# An antibody Fv against a polyhydroxyalkanoic acid system protein

Our target is a polyhydroxyalkanoic acid system protein from Myxococcia: MAEISMRRSHGFDDPIAVRSRIEGLADKVADRLGGEWHWEGDAAVCETRGAEARVAYDAEVIRIDVSLPLMLRPLKGKLESKIDEYYERYFGQG

Our starting antibody Fv has these VH and VL chains: VH: QVKLVQSGAEVKKPGASVKVSCKASGYTFTGTKMAWVRQAPGQGLEWIGEINPERGTTNYAQKFQGRATMTADTSTSTVYMELSSLRSEDTAVYYCARIELLFNMMAVWGQGTTVTVSS VL: DIQMTQSPSSLSASVGDRVTITCQASQDIYKDLNWYQQKPGKAPKLLIYYNDNLQSGVPSRFSGSGSGTDYTFTISSLQPEDIATYYCQQYDDYPLTFGGGTKVEIK

This is the structural model for those sequences.
């Protein structure tokens, strides 16, 4: 069960552009979780001790799901806000 | 309670190496990273780098790349920082600090290890 | 490298004064900034994390604010025990960098 579940329209026609931007986002998210990410099909996945993050895409949307170990769950609101800022950095129009 | 205890003071000559240890107690290494920060006499704080003990991954400031080596022994909950080719400018107090995930919070610091490099 | 320009380098104020310290980053750091207090002979102490979040056990007279490249640390009413050097640190990108520090003294 993901503590953070975000869905965003991305507006890109080119899958290469989408994947490149996901790599930037995934680097930042994985760093916050203390792990490394890898591609699993059309999702960037980071799995580490008690935490999992998945950044998946299709032609229209980016889906971001993060599960946290119990000790970090009180911080989920702050982390969600930060991931949204990362999303805007790599996918935002300005 | 989480506690970081560092090895004792060192006096070295230019060109030598120093290896400082930082032993953690009150937690396991899971889910955290360890930073090394130094402070020369009368000067500010300088980030040397960090290590993720469980993964063994490191990041170093460019100034220390090639001279600093950080390692971890998870069986003893100890992190090491070795600095080679010492110069007088490396005289400083060296701190380890536990980095909490998510927001890079260095809330727990070792007591500091004074390294003096003199000819 | 992201340069953090902290000012002033030192200041002197009276007990009860409002003290303001600034850090300017060489690029947007997206609020990825922490503030530390260091007393002579001691390790630094975390006061503020992620721009404006007060660490547990830190008095409410300390606060942080800012965005983009410009960040501010405030002591609303300076107390004698606040004599220390204060540092900002960005963690947006490697290498992590500290500001040069601000030494706070009582007049």
């Amino acid at each position: 069960m993901a503590e953070i579940s975000m869905r965003r329209s991305h507006g890109f026609d080119d899958p290469i552009a989408v994947r490149s931007r996901i790599e930037g986002l995934a680097d930042k998210v994985a760093d916050r979780l203390g792990g490394e990410w890898h591609w699993e099909g059309d999702a960037a996945v980071c799995e580490t001790r008690g935490a999992e993050a998945r950044v998946a895409y299709d032609a229209e949307v980016i889906r971001i799901d993060v599960s946290l170990p119990l000790m970090l769950r009180p911080l989920k609101g702050k982390l969600e806000s930060k991931i949204d800022e990362y999303y805007e950095r790599y996918f935002g129009q300005g | 309670q989480v506690k970081l205890v560092q090895s004792g003071a060192e006096v070295k000559k230019p060109g030598a190496s120093v290896k400082v240890s930082c032993k953690a107690s009150g937690y396991t290494f899971t889910g955290t990273k360890m930073a090394w920060v130094r402070q020369a006499p009368g000067q500010g704080l300088e980030w040397i780098g960090e290590i993720n003990p469980e993964r063994g991954t490191t990041n170093y400031a460019q100034k220390f790349q090639g001279r600093a080596t950080m390692t971890a022994d998870t069986s003893t909950s100890t992190v090491y920082m070795e600095l080679s080719s010492l110069r007088s400018e490396d005289t400083a107090v060296y701190y380890c600090a536990r980095i909490e995930l998510l927001f890079n919070m260095m809330a727990v610091w070792g007591q500091g290890t004074t390294v003096t490099v003199s000819s | 490298d992201i340069q953090m320009t902290q000012s002033p380098s030192s200041l002197s104020a009276s007990v009860g004064d409002r003290v303001t310290i600034t850090c300017q980053a060489s690029q947007d750091i997206y609020k990825d900034l922490n503030w530390y207090q260091q007393k002579p002979g001691k390790a630094p102490k975390l006061l503020i994390y992620y721009n404006d979040n007060l660490q547990s056990g830190v008095p409410s007279r300390f606060s942080g604010s800012g965005s983009g490249t410009d960040y501010t640390f405030t002591i609303s009413s300076l107390q004698p025990e606040d004599i220390a050097t204060y540092y900002c640190q960005q963690y947006d990108d490697y290498p992590l960098t500290f500001g040069g520090g601000t030494k706070v003294e009582i007049k």

Let's begin with the site. Target D31 and R32 lie on a helix, followed by a loop through G34, G35 and E36, with R49 on another loop. VH meets those loops and sets its L102 against target R32, L72, L75 and L79. VL faces mostly charged helical residues, including target K28, R32, K82 and R89.

Antibody residues always carry VH or VL here, and numbering is sequential along each chain. Every structure and outcome I describe is computed, and none is measured. Each round starts from the best design so far.

## The CDR1 loops and their neighbours

Round 1 is VH G31->L, in CDR1, and predicted binding to the target is improved. The glycine only grazes target R49, whereas the leucine hydrogen-bonds to it through its backbone. Nearby, VH N52, E54 and R55 gain hydrogen bonds to target R49, T48 and the E47 backbone, respectively, although VH K33 and VL Y94 lose their bonds to target D31.

Leucine restricts a backbone more than glycine does, so my inference is that it settles the loops against this edge of the site. We carry it forward.

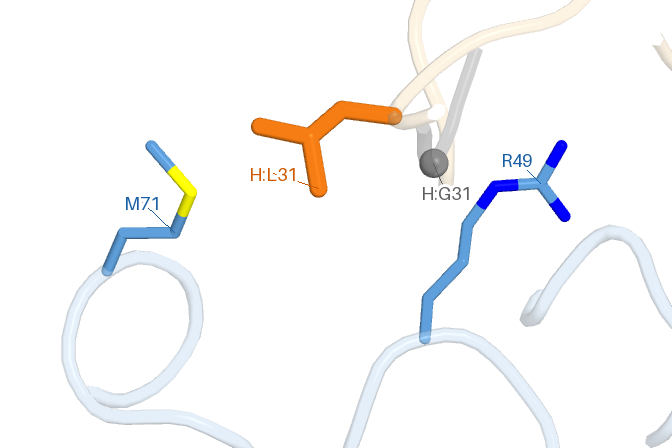
VH G31->L beside target R49 and M71, with the old side chain gray, the new one orange and the target's residues blue. Here and below, any dashes link polar atoms that lie close in one sampled model; the description keeps to bonds found in a majority of the models.

Round 2 is VL Y30->W, in the other CDR1. I'd call it neutral for predicted binding. Either residue lays its ring against target R89 and bonds through its backbone to target K82. An aromatic face suits arginine's flat, charged end, and a larger face apparently adds little. We keep the tyrosine.

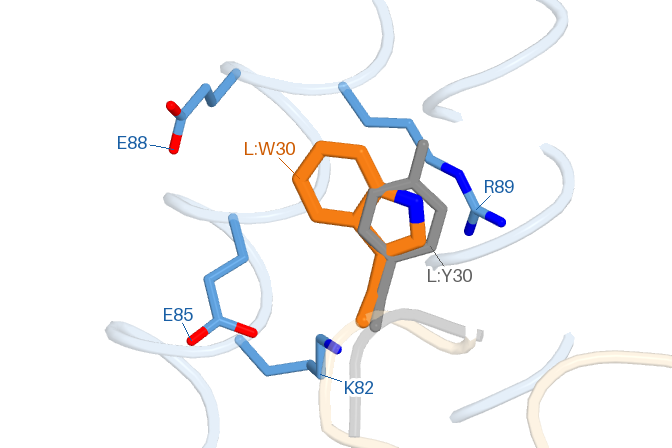
VL Y30->W with target K82, E85, E88 and R89.

Round 3 combines VH R55->Y, VH N104->D, VL Y30->F and VL Y49->R. The computed call on binding is strongly unfavorable. VH Y55 bonds to target T48 in place of the E47 backbone, and VH D104 turns a hydrogen bond with target R32 into a salt bridge. VL F30 stays against target R89 but loses the backbone bond to K82.

In the framework, VL R49 puts a positive charge near target K78, which the tyrosine only brushed. That repulsion is a plausible cost, though we can't separate it from the other mutations. We keep none.

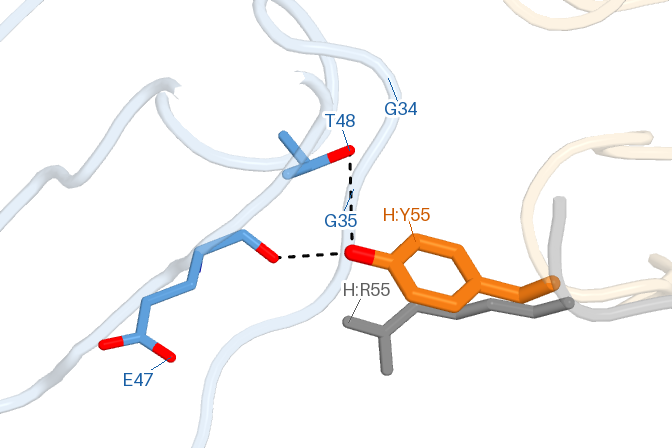
VH R55->Y with target G34, G35, E47 and T48.

## Around target D31 and R32

Round 4 pairs VH T57->S in CDR2 with VH L102->V in CDR3. For this binder, the pair helps predicted binding. The serine hydrogen-bonds to target E36, which the threonine hardly reached. The valine retains the backbone bonds to target R32 and the contact with L75, but gives up packing against R32 and L79.

The new polar bond may outweigh that loss, or a beta-branched residue may steady the loop. Neither mutation is tested alone, and both go forward.

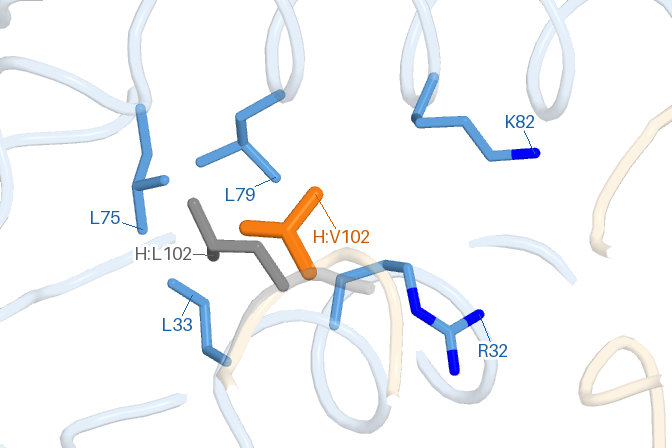
VH L102->V with target R32, L33, L75, L79 and K82.

In round 5, under VL Y94->R, modelled binding is preserved. This CDR3 position goes from a glancing contact with target D31 to a salt bridge, but its new positive charge also sits near target R32. Attraction and repulsion may roughly cancel, which is a hazard wherever opposite charges are neighbours. The tyrosine stays.

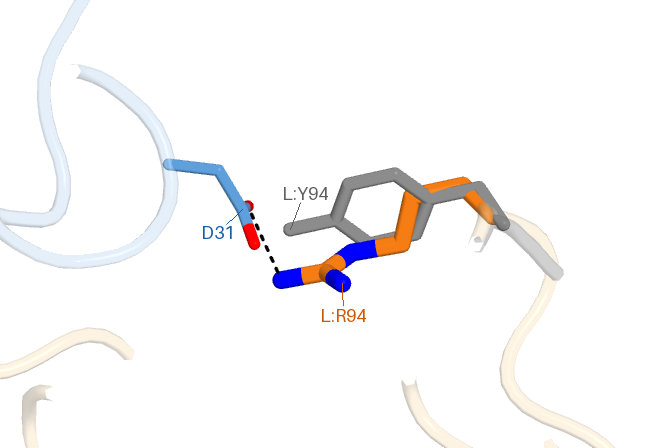
VL Y94->R with target D31.

Round 6 is VH K33->R, in CDR1. I'd call it a loser for predicted binding, by a wide margin. Arginine keeps the lysine's packing against target G34 and adds a salt bridge to D31. Elsewhere, VL Y94 bonds to target D31 again, while VL D93 loses a salt bridge to target K28. These contacts don't explain so large a drop. We keep the lysine.

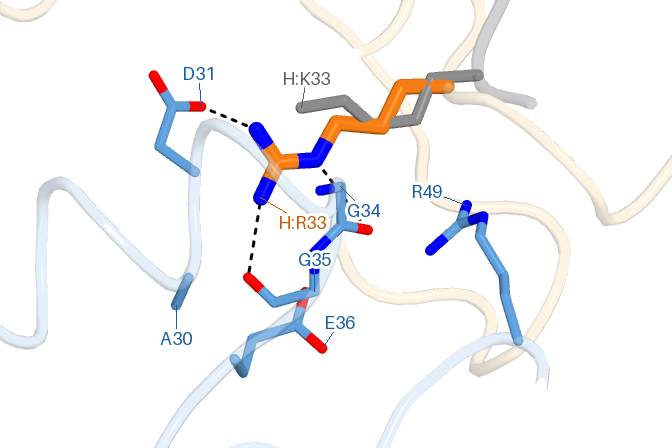
VH K33->R with target D31, G34, G35, E36 and R49.

Round 7 tests VL Y50->V with VL Y94->I, and the prediction for binding is strongly unfavorable. VL Y50, in CDR2, rests against target K82 and hydrogen-bonds to E85, while VL Y94 just brushes target D31. Neither replacement holds any steady contact.

Small aliphatic side chains lack tyrosine's reach and its hydroxyl. I suspect VL Y50 is the greater loss, but the pair can't establish that. Both tyrosines stay.

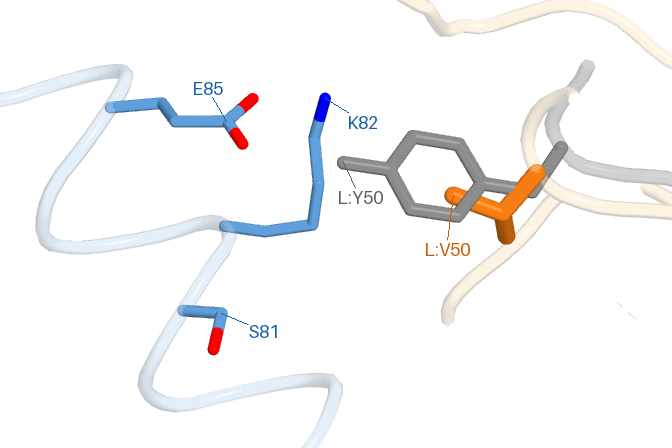
VL Y50->V with target S81, K82 and E85.

## VH CDR2 and the CDR3 loops

Round 8 brings VH L31->G, VH R55->F, VH V102->I and VL L96->W. Together, they help the computed binding. VH I102 keeps the backbone bonds to target R32 and reaches target L72, L75 and L79, where valine reached only L75. VH F55 trades the arginine's salt bridge to target E36 and bond to the E47 backbone for packing against G35 and E36.

VH G31 gives up the bond to target R49, and VL W96 grazes target D31, where leucine had no steady contact. The salt bridge from VH K33 to target D31 also returns. Fuller hydrophobic packing is a reasonable explanation, but the credit belongs to the set. All four go forward, including the reversal of round 1.

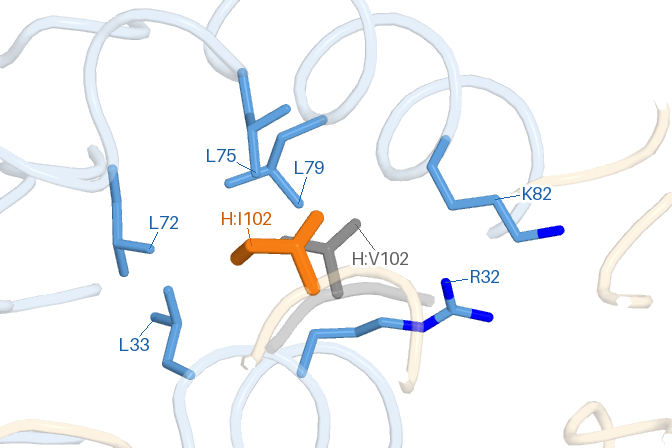
VH V102->I with target R32, L33, L72, L75, L79 and K82.

Round 9 makes VH T28->S, VH E54->D, VH L101->W and VL Y91->L. Predicted binding is greatly impaired. VH position 28 has no steady contact either way. Shortening VH E54 loses its bond to target T48 and its packing against R49. VH W101 meets target L72 instead of L33 and G34, and VL L91 loses the tyrosine's contact with target R32. These scattered losses probably add up, and we drop the set.

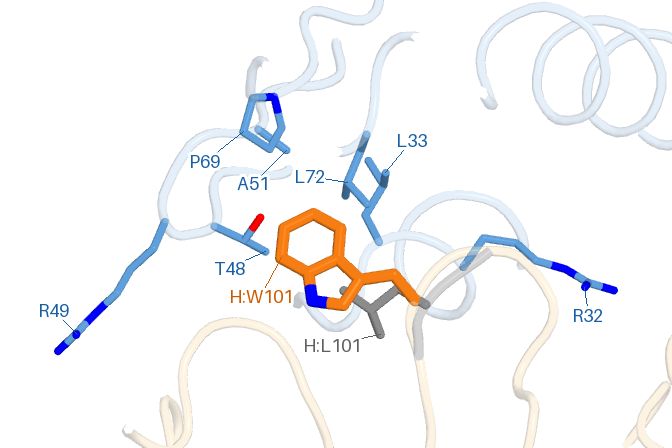
VH L101->W with target R32, L33, T48, R49 and L72.

## The target's basic helical surface

Round 10 is VL D32->E, in CDR1, and I'd call it a loser for modelled binding. The aspartate forms salt bridges with target R32 and K82. Glutamate keeps them, adds one to target K28, and both bonds to and rests against target Y86.

Across the interface, however, VH I102 loses target L72 and VH L101 loses target G34. Perhaps the longer side chain shifts how the whole Fv sits, at a cost its local gains can't repay. We keep aspartate.

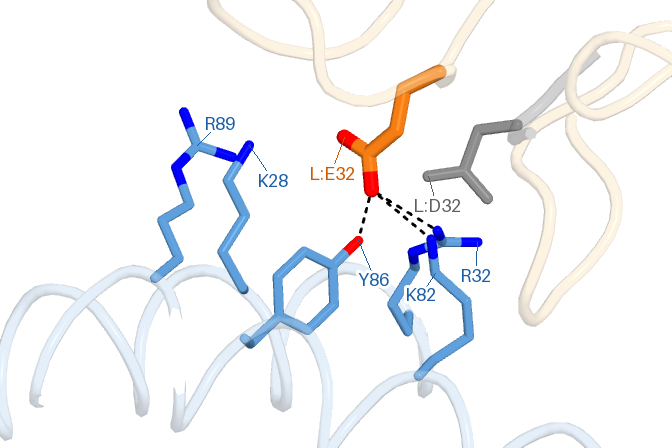
VL D32->E with target K28, R32, K82, Y86 and R89.

Round 11 evaluates VH F103->W with VL D92->S, one in each CDR3, and the computed verdict on binding is strongly unfavorable. VH F103 lies against target L75 and K78, but tryptophan holds only K78. VL S92 retains the backbone bond to target K28 while reducing the salt bridge with target R89 to a hydrogen bond. VH L101 also comes away from target L33 and G34. Lost packing, lost charge pairing or both could be responsible, and neither mutation is kept.

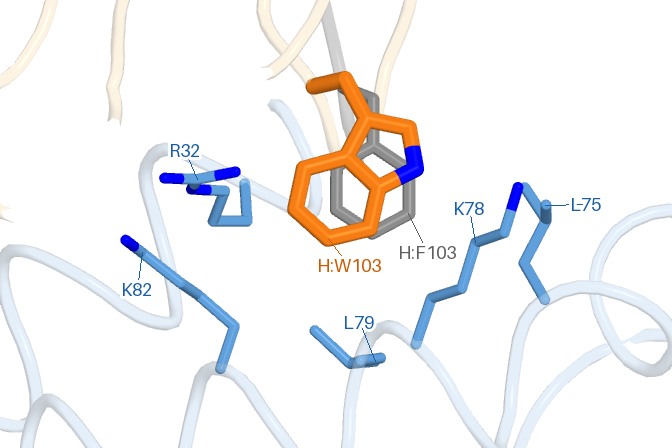
VH F103->W with target R32, L75, K78, L79 and K82.

Round 12 is VL D32->N. For this binder, it severely hinders predicted binding. Asparagine is about the size of aspartate but uncharged, and the salt bridges to target R32 and K82 give way to a hydrogen bond with K82. Put that beside round 10, and the position seems to want both a negative charge and a short reach, with charge mattering more. Aspartate stays.

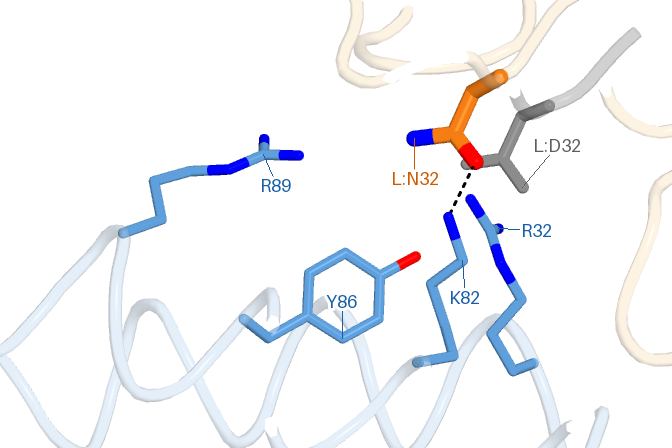
VL D32->N with target R32, K82, Y86 and R89.

## Contacts near target R49, K78 and R89

Round 13 combines VH F29->E, VH F55->V, VH S57->P and VL Y30->F. Binding is expected to be greatly impaired. VH E29 gains a salt bridge to target R49, where the phenylalanine had no steady contact. But VH V55 holds target E36 without G35, VH P57 loses the hydrogen bond to target E36, and VL F30 loses target E85.

A looser hold on the target's loop may be the cost. VH F29 also typically points inward in antibodies, so a charge there could disturb CDR1. We take none of these.

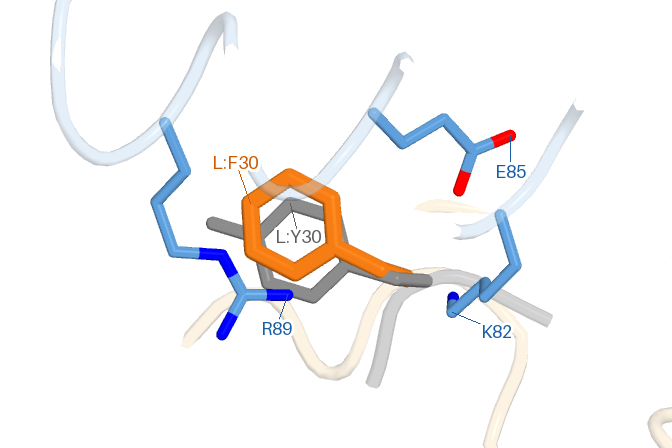
VL Y30->F with target K82, E85 and R89.

Round 14 makes VH F29->E, VH S57->N, VH F103->W and VL N53->F. I'd call this set a heavy loser for predicted binding. VH E29 only skims target R49. VH N57 keeps the bond to target E36 and adds packing, and VL F53 meets target K78 as the asparagine did. VH W103 again loses target L75.

Those modest changes don't fully explain the drop. VH E29 and VH W103 each recur from an earlier poor set, which makes them suspects, though neither is isolated. The set is dropped.

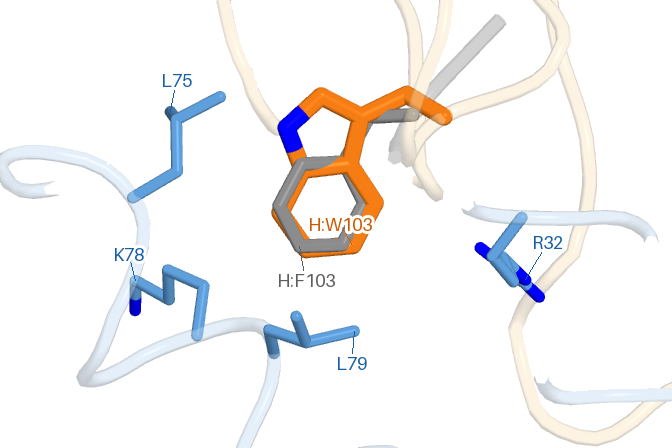
VH F103->W with target R32, L75, K78 and L79.

Round 15 evaluates VL Y30->N, and the call on modelled binding is unfavorable. The backbone bond to target K82 survives, but the packing against target E85 and R89 disappears. Since tryptophan is tolerated in round 2, I infer that a broad ring contributes something here beyond the backbone bond. We keep tyrosine.

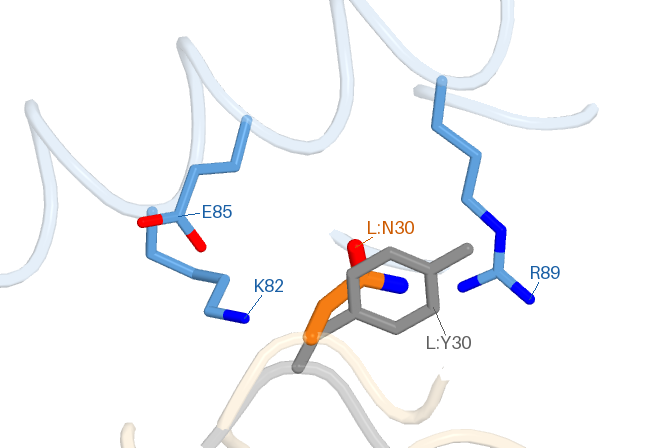
VL Y30->N with target K82, E85 and R89.

Round 16 is VH L101->F, in CDR3, and it hinders the computed binding. Phenylalanine retains the leucine's contacts with target L33 and G34 and also reaches R49. Meanwhile, VH E54 trades packing against target R49 for a salt bridge, and VH I102 loses target L72. That last contact also vanishes with VH W101 in round 9, so a bulky ring may displace its neighbour. Leucine stays.

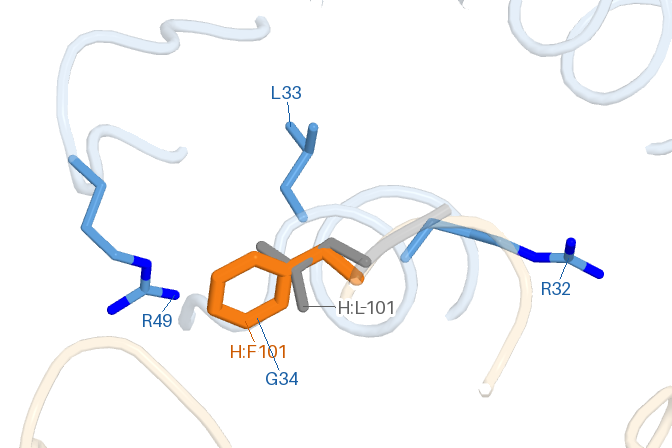
VH L101->F with target R32, L33, G34 and R49.

Round 17 combines VH F29->E, VH K33->T, VH F103->S and VL D93->E. Predicted binding is greatly impaired. Beforehand, VH K33 pairs with target D31, VH F103 lies against target L75 and K78, VL D93 brushes target K28, and VH F29 has no steady contact. The mutant can't be placed reliably on the target, so I have no new contacts to describe. Removing the lysine's charge and the aromatic rings may contribute. We keep none.

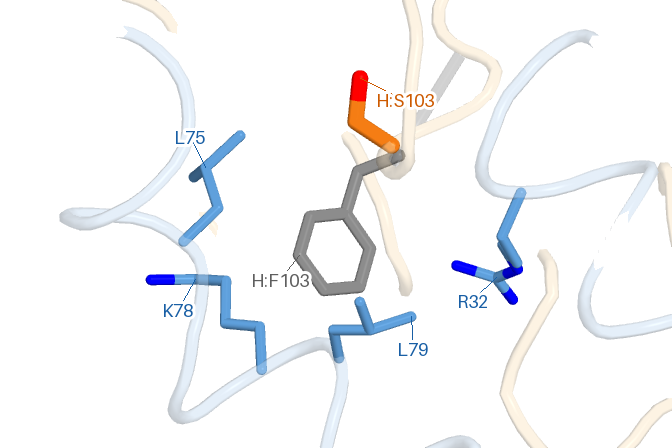
VH F103->S with target R32, L75, K78 and L79.

## The whole interface

The best design overall comes from round 8: VH: QVKLVQSGAEVKKPGASVKVSCKASGYTFTGTKMAWVRQAPGQGLEWIGEINPEFGSTNYAQKFQGRATMTADTSTSTVYMELSSLRSEDTAVYYCARIELIFNMMAVWGQGTTVTVSS VL: DIQMTQSPSSLSASVGDRVTITCQASQDIYKDLNWYQQKPGKAPKLLIYYNDNLQSGVPSRFSGSGSGTDYTFTISSLQPEDIATYYCQQYDDYPWTFGGGTKVEIK

It differs from the start by VH R55->F, VH T57->S, VH L102->I and VL L96->W. Its predicted binding is far better than the starting design's, and its interface is modelled with confidence.

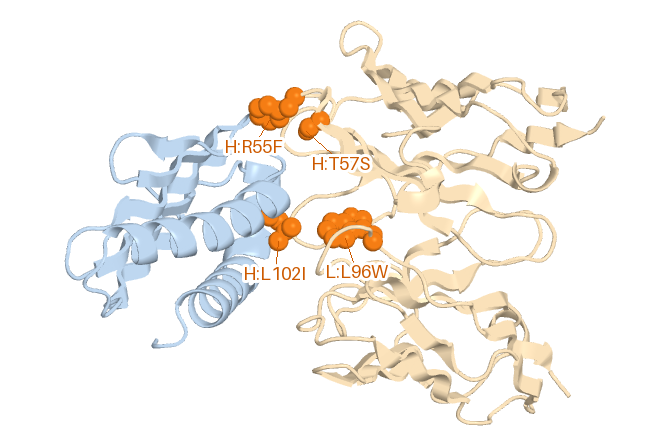
The whole final complex, with the target pale blue, the binder pale orange and the side chains that differ from the start as orange spheres.

So what does this target want? The predictions favor a hydrophobic VH CDR3. VH L101 covers target L33 and G34, VH I102 meets target L72, L75 and L79 while its backbone bonds to R32, and VH F103 lies against target L75 and K78. Alongside, they favor a combination that includes a ring at VH 55 against target G35 and E36, and a small hydrogen-bond donor at VH 57. VH K33 pairs with target D31, and VH E54 reaches target T48.

On VL, they favor a short acid at position 32 for target R32 and K82, and tyrosine or tryptophan at position 30 for target R89. VL Y50, Y91 and D92 also look worth keeping, though that evidence comes from combined mutations.

The predictions argue against lengthening or neutralizing VL D32, removing the ring at VL 30, or placing arginine at VH 33 or an aromatic at VH 101. Less directly, they caution against an acid at VH 29, replacing VH F103, or adding positive charge beside target K78.